A minibinder against a DUF6522 family protein from Rhodobacterales

The binder covers the exposed edges of two target strands, a partly hydrophobic helical patch beside them, and a nearby stretch rich in arginines and acidic residues. The target is a DUF6522 family protein from Rhodobacterales, possibly a single domain of it. All structures and binding outcomes described here are computed predictions, not measurements.

Target sequence: MRIGIVNGRFSIEAEDLAPLLGVAPAEVPLLMRRGEITGVVEEGRDSDAGRFRVTFRHRGTRLRFTVDAEGNVLTRSRVER

Starting binder sequence: GSKKYKVYVLLIVSAAADDDDGGNFVRSRNLILIFIIDPDKNRYRIYLIPVEYLDEEEIEEIVEELIEENGIDEIEIIIEELEEEEEEEQ

Predicted structure:
Amino acid sequence: MRIGIVNGRFSIEAEDLAPLLGVAPAEVPLLMRRGEITGVVEEGRDSDAGRFRVTFRHRGTRLRFTVDAEGNVLTRSRVER
Amino acid sequence: GSKKYKVYVLLIVSAAADDDDGGNFVRSRNLILIFIIDPDKNRYRIYLIPVEYLDEEEIEEIVEELIEENGIDEIEIIIEELEEEEEEEQ
């Protein structure tokens, strides 16, 4: 799975994200429009400068990626509640 | 009619702080989600764009750049703000 970064813009294919959240790729835009899938982007500071953290949530699943400025996924975590 | 790509622009204002895994990360106050959807192939790319302010002119520039990057001739732009509940763009 790869997250694209160009000029501070993050991108991901819905086909890569959807299975990790347990949904079909075609559902992702609708669920995001409804607020049933949410996304947050965080910027690293200090010792994490140059890194970003991208978090998606759906139904109590939290899927979180730490990426570098080139889009390499450094860590991935999934937390379920 | 002619083929139209749909570009959804969701304007998201940051909610309460998320769980903390540690590290030195600061949440972006605003996030623009842009979906570029090819209606024939059911394939799409999701753009997440952190911005300091939700500025209509900046949003339009970003959308125009993405349209050009994806080689899209005809589009239907749909803009929604999630913080104010669901709104339909007329």
């Amino acid at each position: 799975m790869r997250i694209g970064i160009v000029n501070g813009r993050f991108s991901i294919e819905a086909e890569d994200l959807a299975p990790l959240l347990g949904v079909a790729p075609a559902e992702v835009p609708l669920l995001m429009r409804r607020g049933e899938i949410t996304g947050v982007v965080e910027e690293g500071r200090d010792s994490d400068a140059g890194r970003f953290r991208v978090t998606f949530r759906h139904r109590g699943t939290r899927l979180r990626f730490t990426v570098d400025a080139e889009g390499n996924v450094l860590t991935r975590s999934r937390v379920e509640r | 009619g002619s083929k139209k790509y749909k570009v959804y622009v969701l304007l998201i204002v940051s909610a309460a702080a998320d769980d903390d895994d540690g590290g030195n990360f600061v949440r972006s106050r605003n996030l623009i989600l842009i979906f570029i959807i090819d209606p024939d192939k059911n394939r799409y790319r999701i753009y997440l764009i952190p911005v300091e302010y939700l500025d209509e002119e900046e949003i339009e520039e970003i959308v125009e750049e993405l349209i050009e990057e994806n080689g899209i001739d005809e589009i239907e732009i749909i803009i929604e703000e999630l913080e104010e509940e669901e709104e339909e763009e007329q």

The binder's third strand pairs with the target backbone at Phe10, Ile12 and Ala14, while a long binder loop follows target residues Val41 to Asp48. The binder's sheet rests against target Pro29, Met32 and Arg33. Each trial mutates the current lead, the best design up to that point, beginning with the starting binder.

Trial 1. F25M changes a binder loop residue that lies against target Glu42, Gly44, Asp48, Arg51, Phe52 and Arg53. Carrying it, the binder is predicted to bind about as well as the current lead, which is retained. Methionine keeps all these neighbors except Arg51 and Phe52, suggesting that a flexible hydrophobic chain can stand in for the ring.

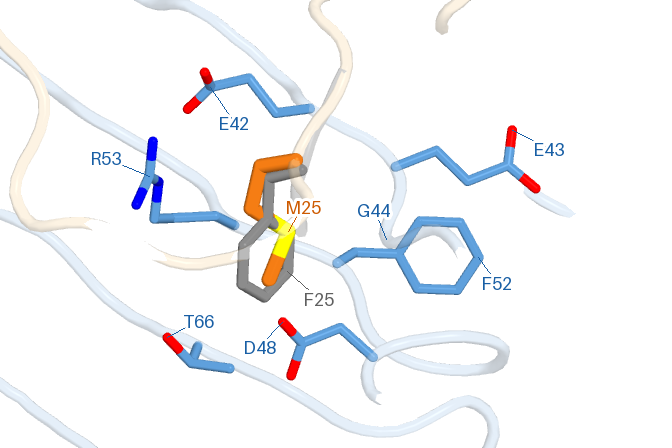
F25M near target Glu42, Gly44, Asp48 and Arg53, with the old side chain gray, the new one orange and target residues blue. Throughout, dashed lines are the polar contacts of just the one model drawn; a bond that most other predictions lack is treated as absent in the text.

Trial 2. V26T, L33T and E84L are combined. Binder Val26 pairs its backbone with target Glu43 and touches target Arg45, binder Leu33 grazes target Met32, and binder Glu84 has no stable partner. For predicted binding the set is roughly neutral, and it is not kept. Thr26 hydrogen-bonds to target Arg45, while Thr33 and Leu84 meet target Met32 and Thr38, respectively. Losses elsewhere, including the contact of binder Leu48 with target Phe10, may offset these additions.

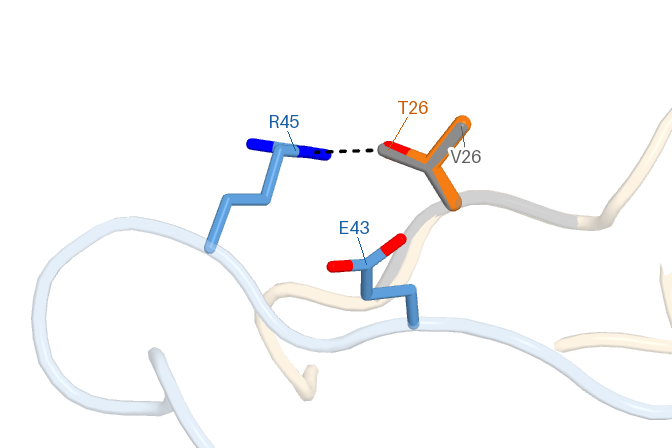
V26T beside target Glu43 and Arg45.

Trial 3. I46S alters the binder's third strand, where Ile46 pairs with the backbone of target Ile12 and nestles among target Ile12, Ala14 and Met32. Introduced into the current lead, it produces a large loss in predicted binding and is dropped. No reliable bound arrangement emerges. Serine is small and polar, so it probably leaves this hydrophobic site unfilled, and it also favors a strand less than isoleucine does.

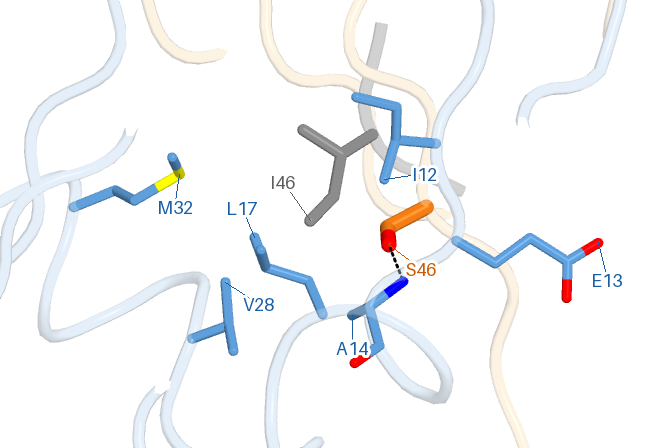
I46S among target Ile12, Ala14, Leu17, Val28 and Met32.

Trial 4. D21N, L31A and I62T replace a binder aspartate salt-bridged to target Arg62 and Arg64, a leucine against target Val41, and an isoleucine against target Arg9. They render the modelled binder less sticky toward the target and are discarded. Its placement is too uncertain to assign contacts. Removing a charge and shrinking two hydrophobic side chains could each contribute.

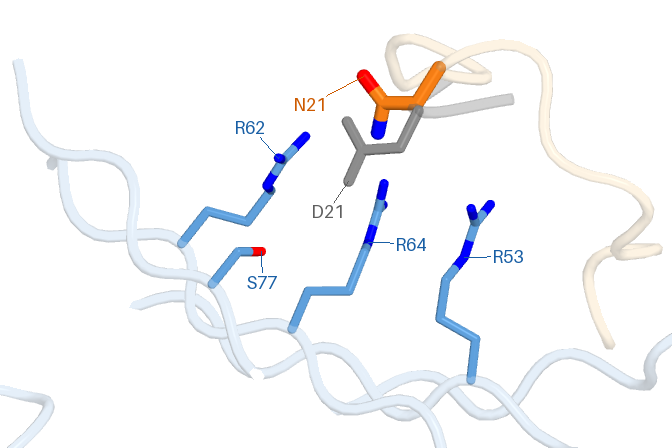
D21N near target Arg53, Arg62 and Arg64.

Trial 5. Y8L, L10F and R45F come together. Binder Tyr8 touches target Arg33, binder Leu10 touches target Met32 and Arg33, and binder Arg45 lies along target Ser11 and forms a salt bridge with target Glu13. The mutant is predicted to bind worse, so the current lead stands. Leu8 only brushes target Pro29, Phe10 retains only target Arg33, and Phe45 rests on target Glu13 without a charge to match it. The cost may be spread over all three.

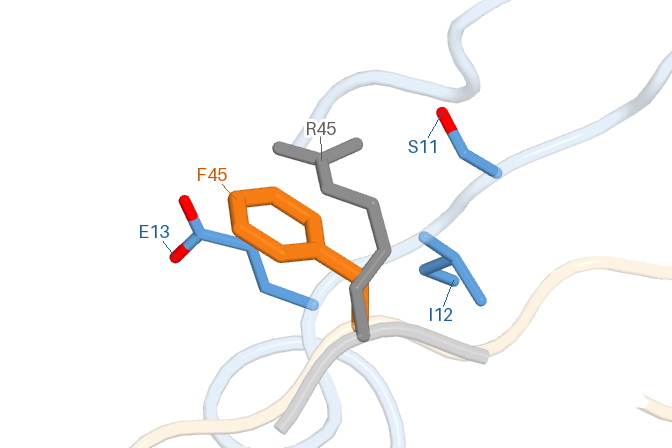
R45F beside target Ser11, Ile12 and Glu13.

Trial 6. R27H, F35R and I46L act on three binder sites: Arg27 against target Val40 and Glu42, Phe35 against target Pro29 and Met32, and Ile46 in its hydrophobic site. The combination is detrimental to computed binding and is set aside. His27 adds a hydrogen bond to target Glu42, but Arg35 loses target Met32, and the Leu46 side chain keeps only target Ala14. Poorer coverage of the hydrophobic patch is a plausible cause.

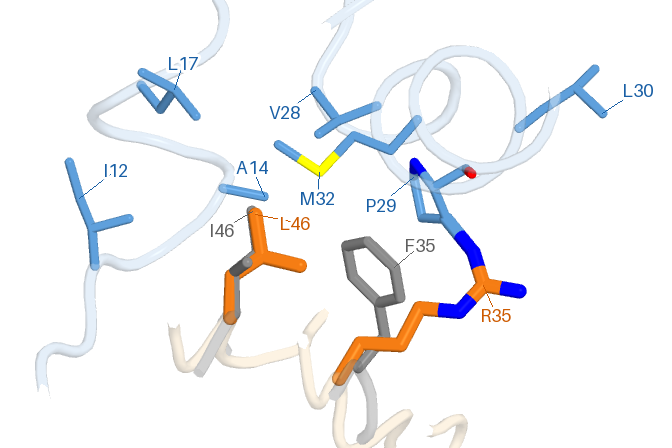
I46L and F35R near target Ile12, Ala14, Pro29 and Met32.

Trial 7. D21E lengthens the binder acid that bridges target Arg62 and Arg64. It produces no appreciable change in predicted binding and is not adopted. Glu21 holds only target Arg62, and binder Asp18 and Asp19 each lose a salt bridge. The exact pattern of charge pairs here appears to matter little.

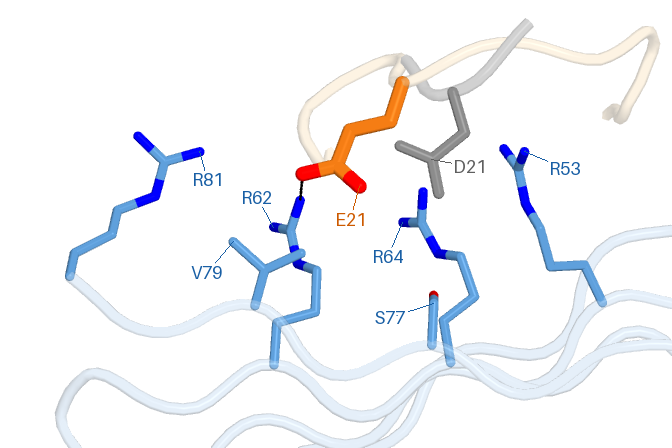
D21E near target Arg53, Arg62 and Arg64.

Trial 8. D21N returns with L48W and L66K. Binder Asp21 bridges target Arg62 and Arg64, binder Leu48 pairs with target Phe10 and sits among target Phe10, Val41 and Phe56, and binder Leu66 skims target Arg9. The mutations leave the modelled binder far less sticky and are dropped. No dependable complex is obtained. Tryptophan may be too bulky for the leucine's site, although it is not tested alone.

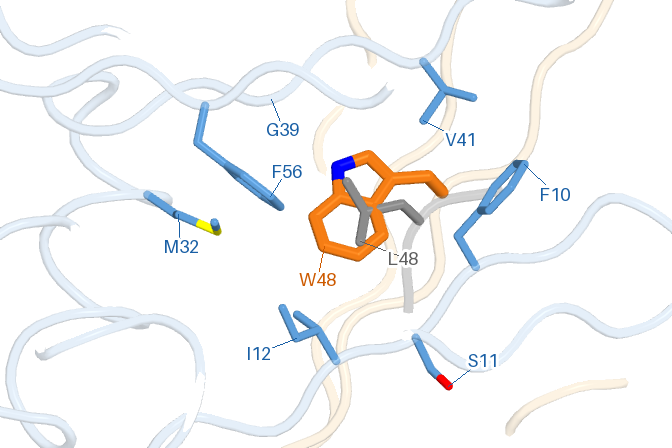
L48W among target Phe10, Ile12, Val41 and Phe56.

Trial 9. D19K, G23S and V26T all fall in the binder loop. Asp19 forms salt bridges with target Arg57 and Arg62, Gly23 just reaches target Asp48, and Val26 contacts target Glu43 and Arg45. Carrying them, the binder is predicted to bind better and becomes the current lead. Ser23 hydrogen-bonds to target Arg53 and, through backbone, to target Arg45. Binder Asn24 engages target Asp48 more fully, and Thr26 keeps its backbone pairing. Lys19 has no stable partner, and binder Asp18 also loses its salt bridges. The new hydrogen bonds may outweigh those charge pairs, but no single mutation can be credited.

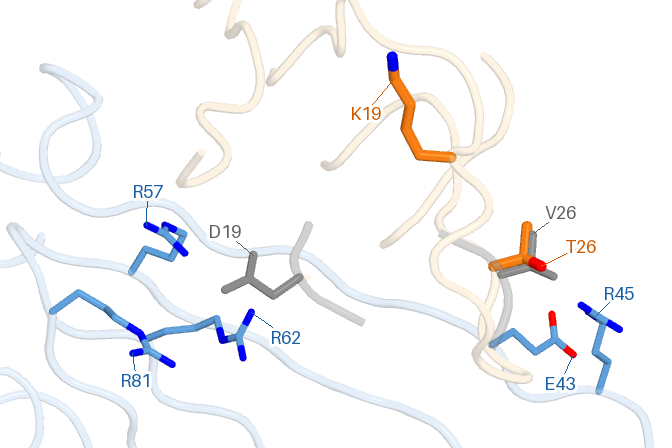
V26T and D19K with target Glu43, Arg45, Arg57 and Arg62.

Trial 10. I37W, I46K and L82Y replace binder Ile37, which touches target Pro29, Ile46 in its hydrophobic site, and Leu82, which lightly contacts target Met32, Arg33 and Gly35. The set is strongly detrimental to predicted binding and is discarded. The binder cannot be placed with confidence. A charge among target Ile12, Ala14 and Met32 is a likely liability, consistent with the serine result, and the two large rings may add crowding.

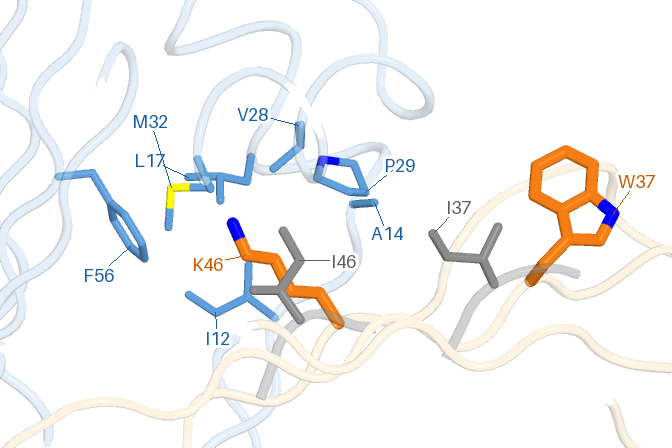
I46K and I37W near target Ile12, Ala14, Pro29 and Met32.

Trial 11. L10F, N42F and L82M are combined. Binder Leu10 rests on target Met32 and Arg33, binder Asn42 has no stable partner, and binder Leu82 is at the fringe of the same helix. They produce a loss in computed binding, leaving the current lead unchanged. Phe10 keeps both neighbors, Phe42 grazes target Pro25, and Met82 reaches target Met32. Despite some new contacts elsewhere, binder Ile46 loses target Met32 and binder Leu48 loses target Val41. The added bulk may unseat the central strand.

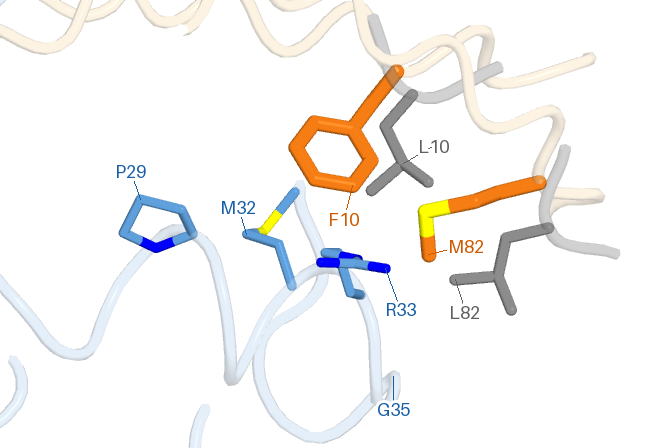
L10F and L82M near target Pro29, Met32, Arg33 and Gly35.

Trial 12. S14F, F35I and L82K change binder Ser14, which has no stable target contact, Phe35 on target Pro29 and Met32, and the loosely engaged Leu82. They render the modelled binder much stickier, and it becomes the current lead. Phe14 covers target Val40, Ile35 preserves both contacts of the ring, and Lys82 lies along target Arg33 and hydrogen-bonds to its backbone. Added hydrophobic coverage and a better fit to the helix could both help, though their shares are unresolved.

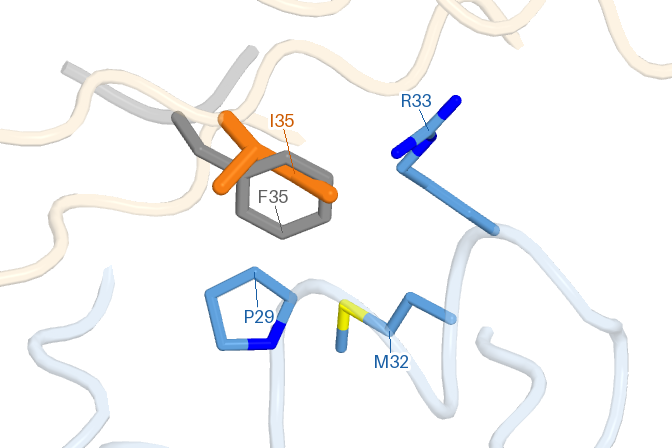
F35I beside target Pro29, Met32 and Arg33.

Trial 13. I75K changes a residue in the binder's fourth strand with no stable target contact. Carrying it, the binder is predicted to bind better, and the mutation joins the current lead. Lys75 makes no contact either, although binder Arg43 gains a salt bridge with target Glu13. The effect is presumably indirect, and the contacts do not establish how it arises.

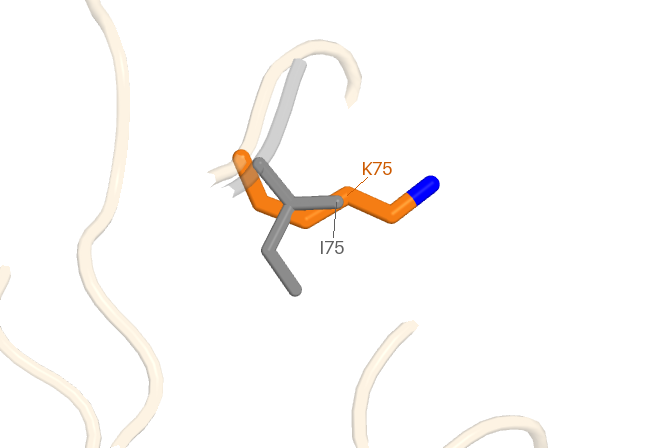
I75K, with no target residue close enough to draw.

Trial 14. R27S, S28G and I46L replace binder Arg27, now against target Val40, Ser28, which skims target Val41, and Ile46 in its hydrophobic site. The combination is highly detrimental to predicted binding and is not kept. Ser27 shifts to target Glu42, and Gly28 has no stable contact. Leu46 touches target Ala14, Val28 and Met32 but, as in trial 6, no longer packs against target Ile12. A looser loop and an altered fit at position 46 may both be responsible.

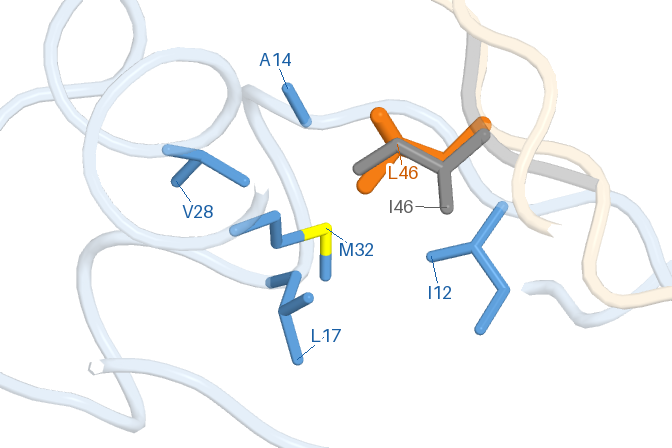
I46L among target Ile12, Ala14, Val28 and Met32.

Trial 15. N24H, L31N and I37N come together. Binder Asn24 pairs with the backbone of target Arg45 and hydrogen-bonds to target Ser47 and Asp48, binder Leu31 brushes target Gly39, and binder Ile37 touches target Pro29. They produce a large loss in computed binding and are dropped. His24 loses the hydrogen bond to target Asp48, Asn31 bonds to the backbone of target Gly39, and Asn37 leaves target Pro29. Making two hydrophobic strand residues polar may weaken both the interface and the binder's own sheet.

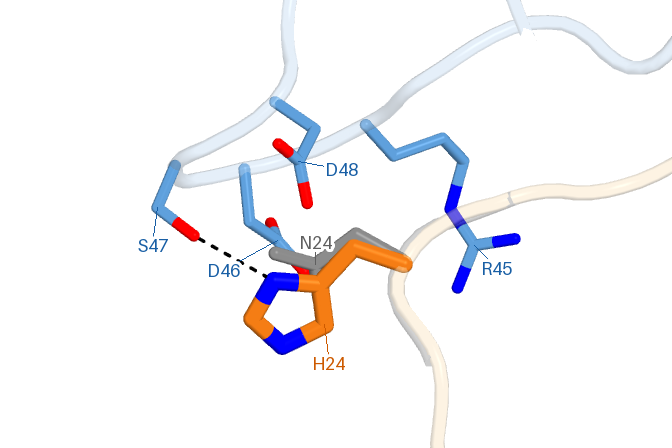
N24H beside target Arg45, Asp46, Ser47 and Asp48.

Trial 16. R27N, I49T and E80M alter binder Arg27 on target Val40, Ile49 on target Arg9, and Glu80, which forms a salt bridge with target Arg33. The modelled binder becomes far less sticky, and the current lead stands. Thr49 keeps its contact, but Asn27 and Met80 only graze the target, and binder Tyr8 loses its hydrogen bond to target Arg33. The weaker hold on target Val40 and Arg33 probably contributes.

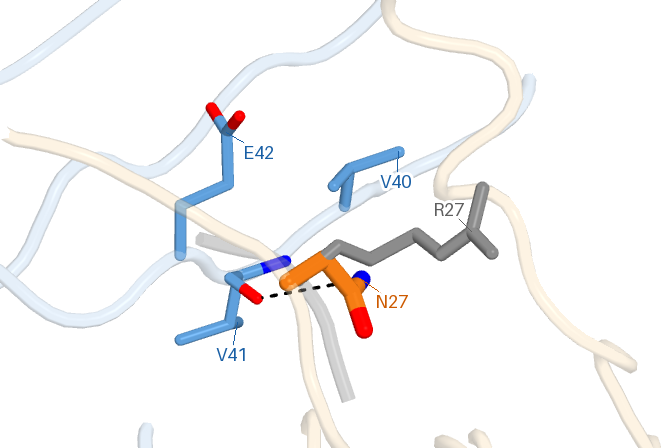
R27N beside target Val40, Val41 and Glu42.

Trial 17. F25R, Y44F and I46V are combined. Binder Phe25 spans target Glu42 to Gly44, Asp48, and Arg51 to Arg53. Binder Tyr44 pairs with target Ala14 and covers target Pro25, Ala26 and Pro29, and binder Ile46 fills its usual site. The mutant is predicted to bind worse and is set aside. Phe44 preserves the tyrosine's contacts, but the Val46 side chain reaches only target Met32. Arg25 keeps just target Glu42 and Arg53, bringing like charges together at the latter. Repulsion and reduced packing are plausible causes.

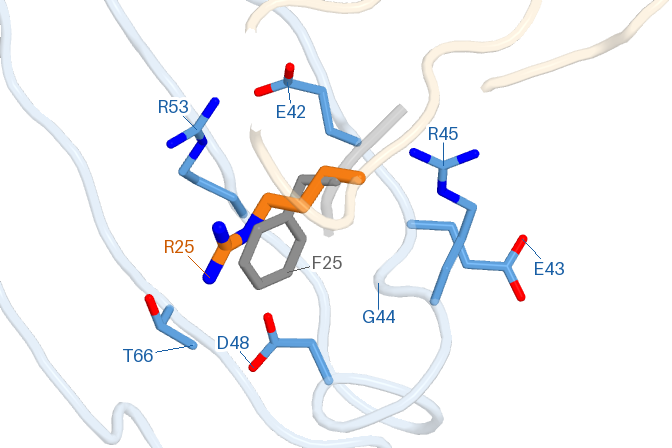
F25R near target Glu42, Gly44, Asp48 and Arg53.

Trial 18. F25R, Y44H and I46T revisit the same binder residues, with the same starting contacts. This set is strongly detrimental to predicted binding and is also discarded. Arg25 again sits near target Arg53, His44 loses target Pro25 and Ala26, and Thr46 packs only against target Met32. Since F25R is shared with trial 17, the larger loss suggests a preference for more hydrophobic residues at position 44, position 46 or both.

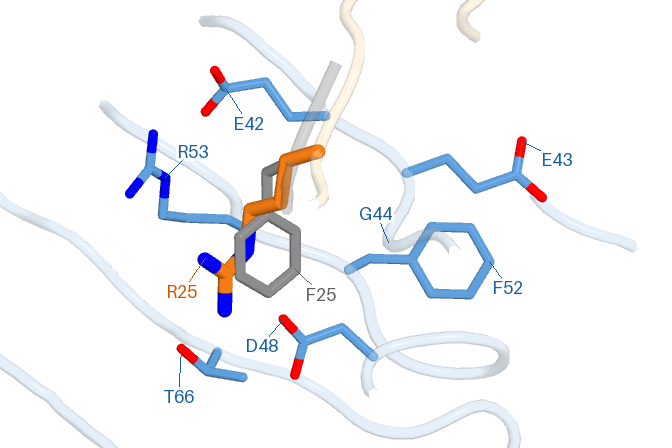
F25R with target Glu42, Glu43, Phe52 and Arg53.

Trial 19. R27S, I62L and E80W replace binder Arg27 on target Val40, Ile62 on target Arg9, and Glu80, the partner of target Arg33. Introduced into the current lead, they produce a large loss in predicted binding and are not kept. Ser27 and Leu62 retain only glancing contacts. Trp80 lies against target Pro29 and Arg33, but the salt bridge is gone and binder Tyr8 loses target Arg33 altogether. As in trial 16, changes at positions 27 and 80 coincide, so their effects cannot be separated.

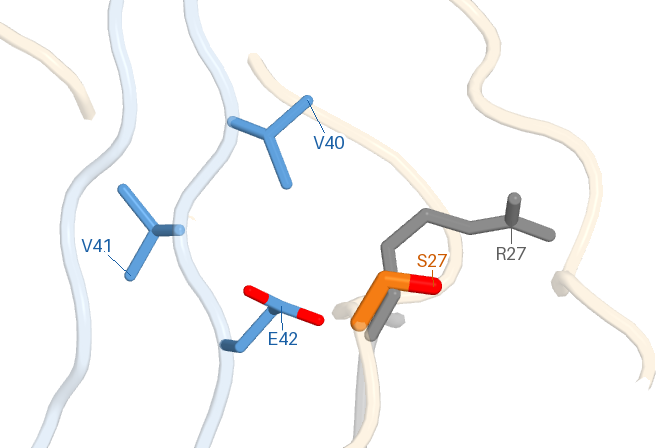
R27S beside target Val40, Val41 and Glu42.

The best design overall is the lead from trial 13, carrying S14F, D19K, G23S, V26T, F35I, I75K and L82K. It is predicted to bind far better than the starting binder, with a confidently modelled interface.

Final binder sequence: GSKKYKVYVLLIVFAAADKDDGSNFTRSRNLILIIIIDPDKNRYRIYLIPVEYLDEEEIEEIVEELIEENGIDEKEIIIEEKEEEEEEEQ

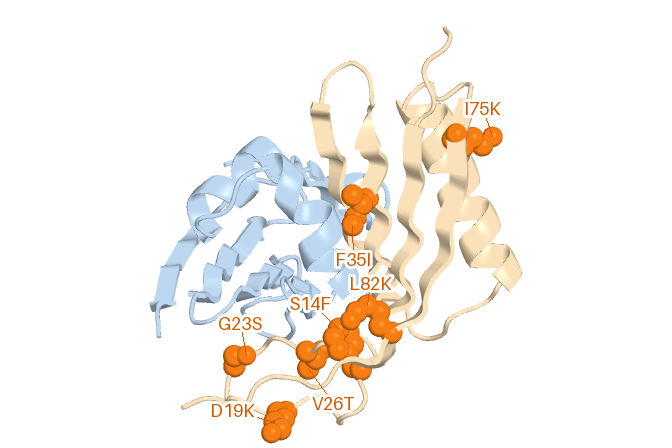
The final complex, with the target pale blue, the binder pale orange, and side chains that differ from the start as orange spheres.

The predictions favor a binder strand paired with target Phe10, Ile12 and Ala14, presenting an aromatic residue at position 44, isoleucine at 46 and leucine at 48. Position 46 has the clearest support: serine alone causes a large predicted loss, and every combination that replaces the isoleucine also fares worse. Around this strand, the favored design places hydrophobic residues at 10, 35 and 37 against target Pro29 and Met32, and phenylalanine at 14 on target Val40.

In the binder loop, the predictions favor backbone pairing at 24 and 26, hydrogen bonds from Ser23 and Asn24, a sizeable hydrophobic residue at 25, and retention of Arg27. The best design also keeps binder Arg45 opposite target Glu13, binder Glu65 opposite target Arg9, and binder Tyr8 and Glu80 at target Arg33. The salt bridges from binder positions 18 and 19 appear dispensable, and lysine at 75 helps in the model without touching the target.

The predictions disfavor small or polar residues at 46 and, on the weaker evidence of combined mutations, added bulk at 10 or 48, positive charge at 25 or 35, shorter side chains at 27, and loss of the acid at 80.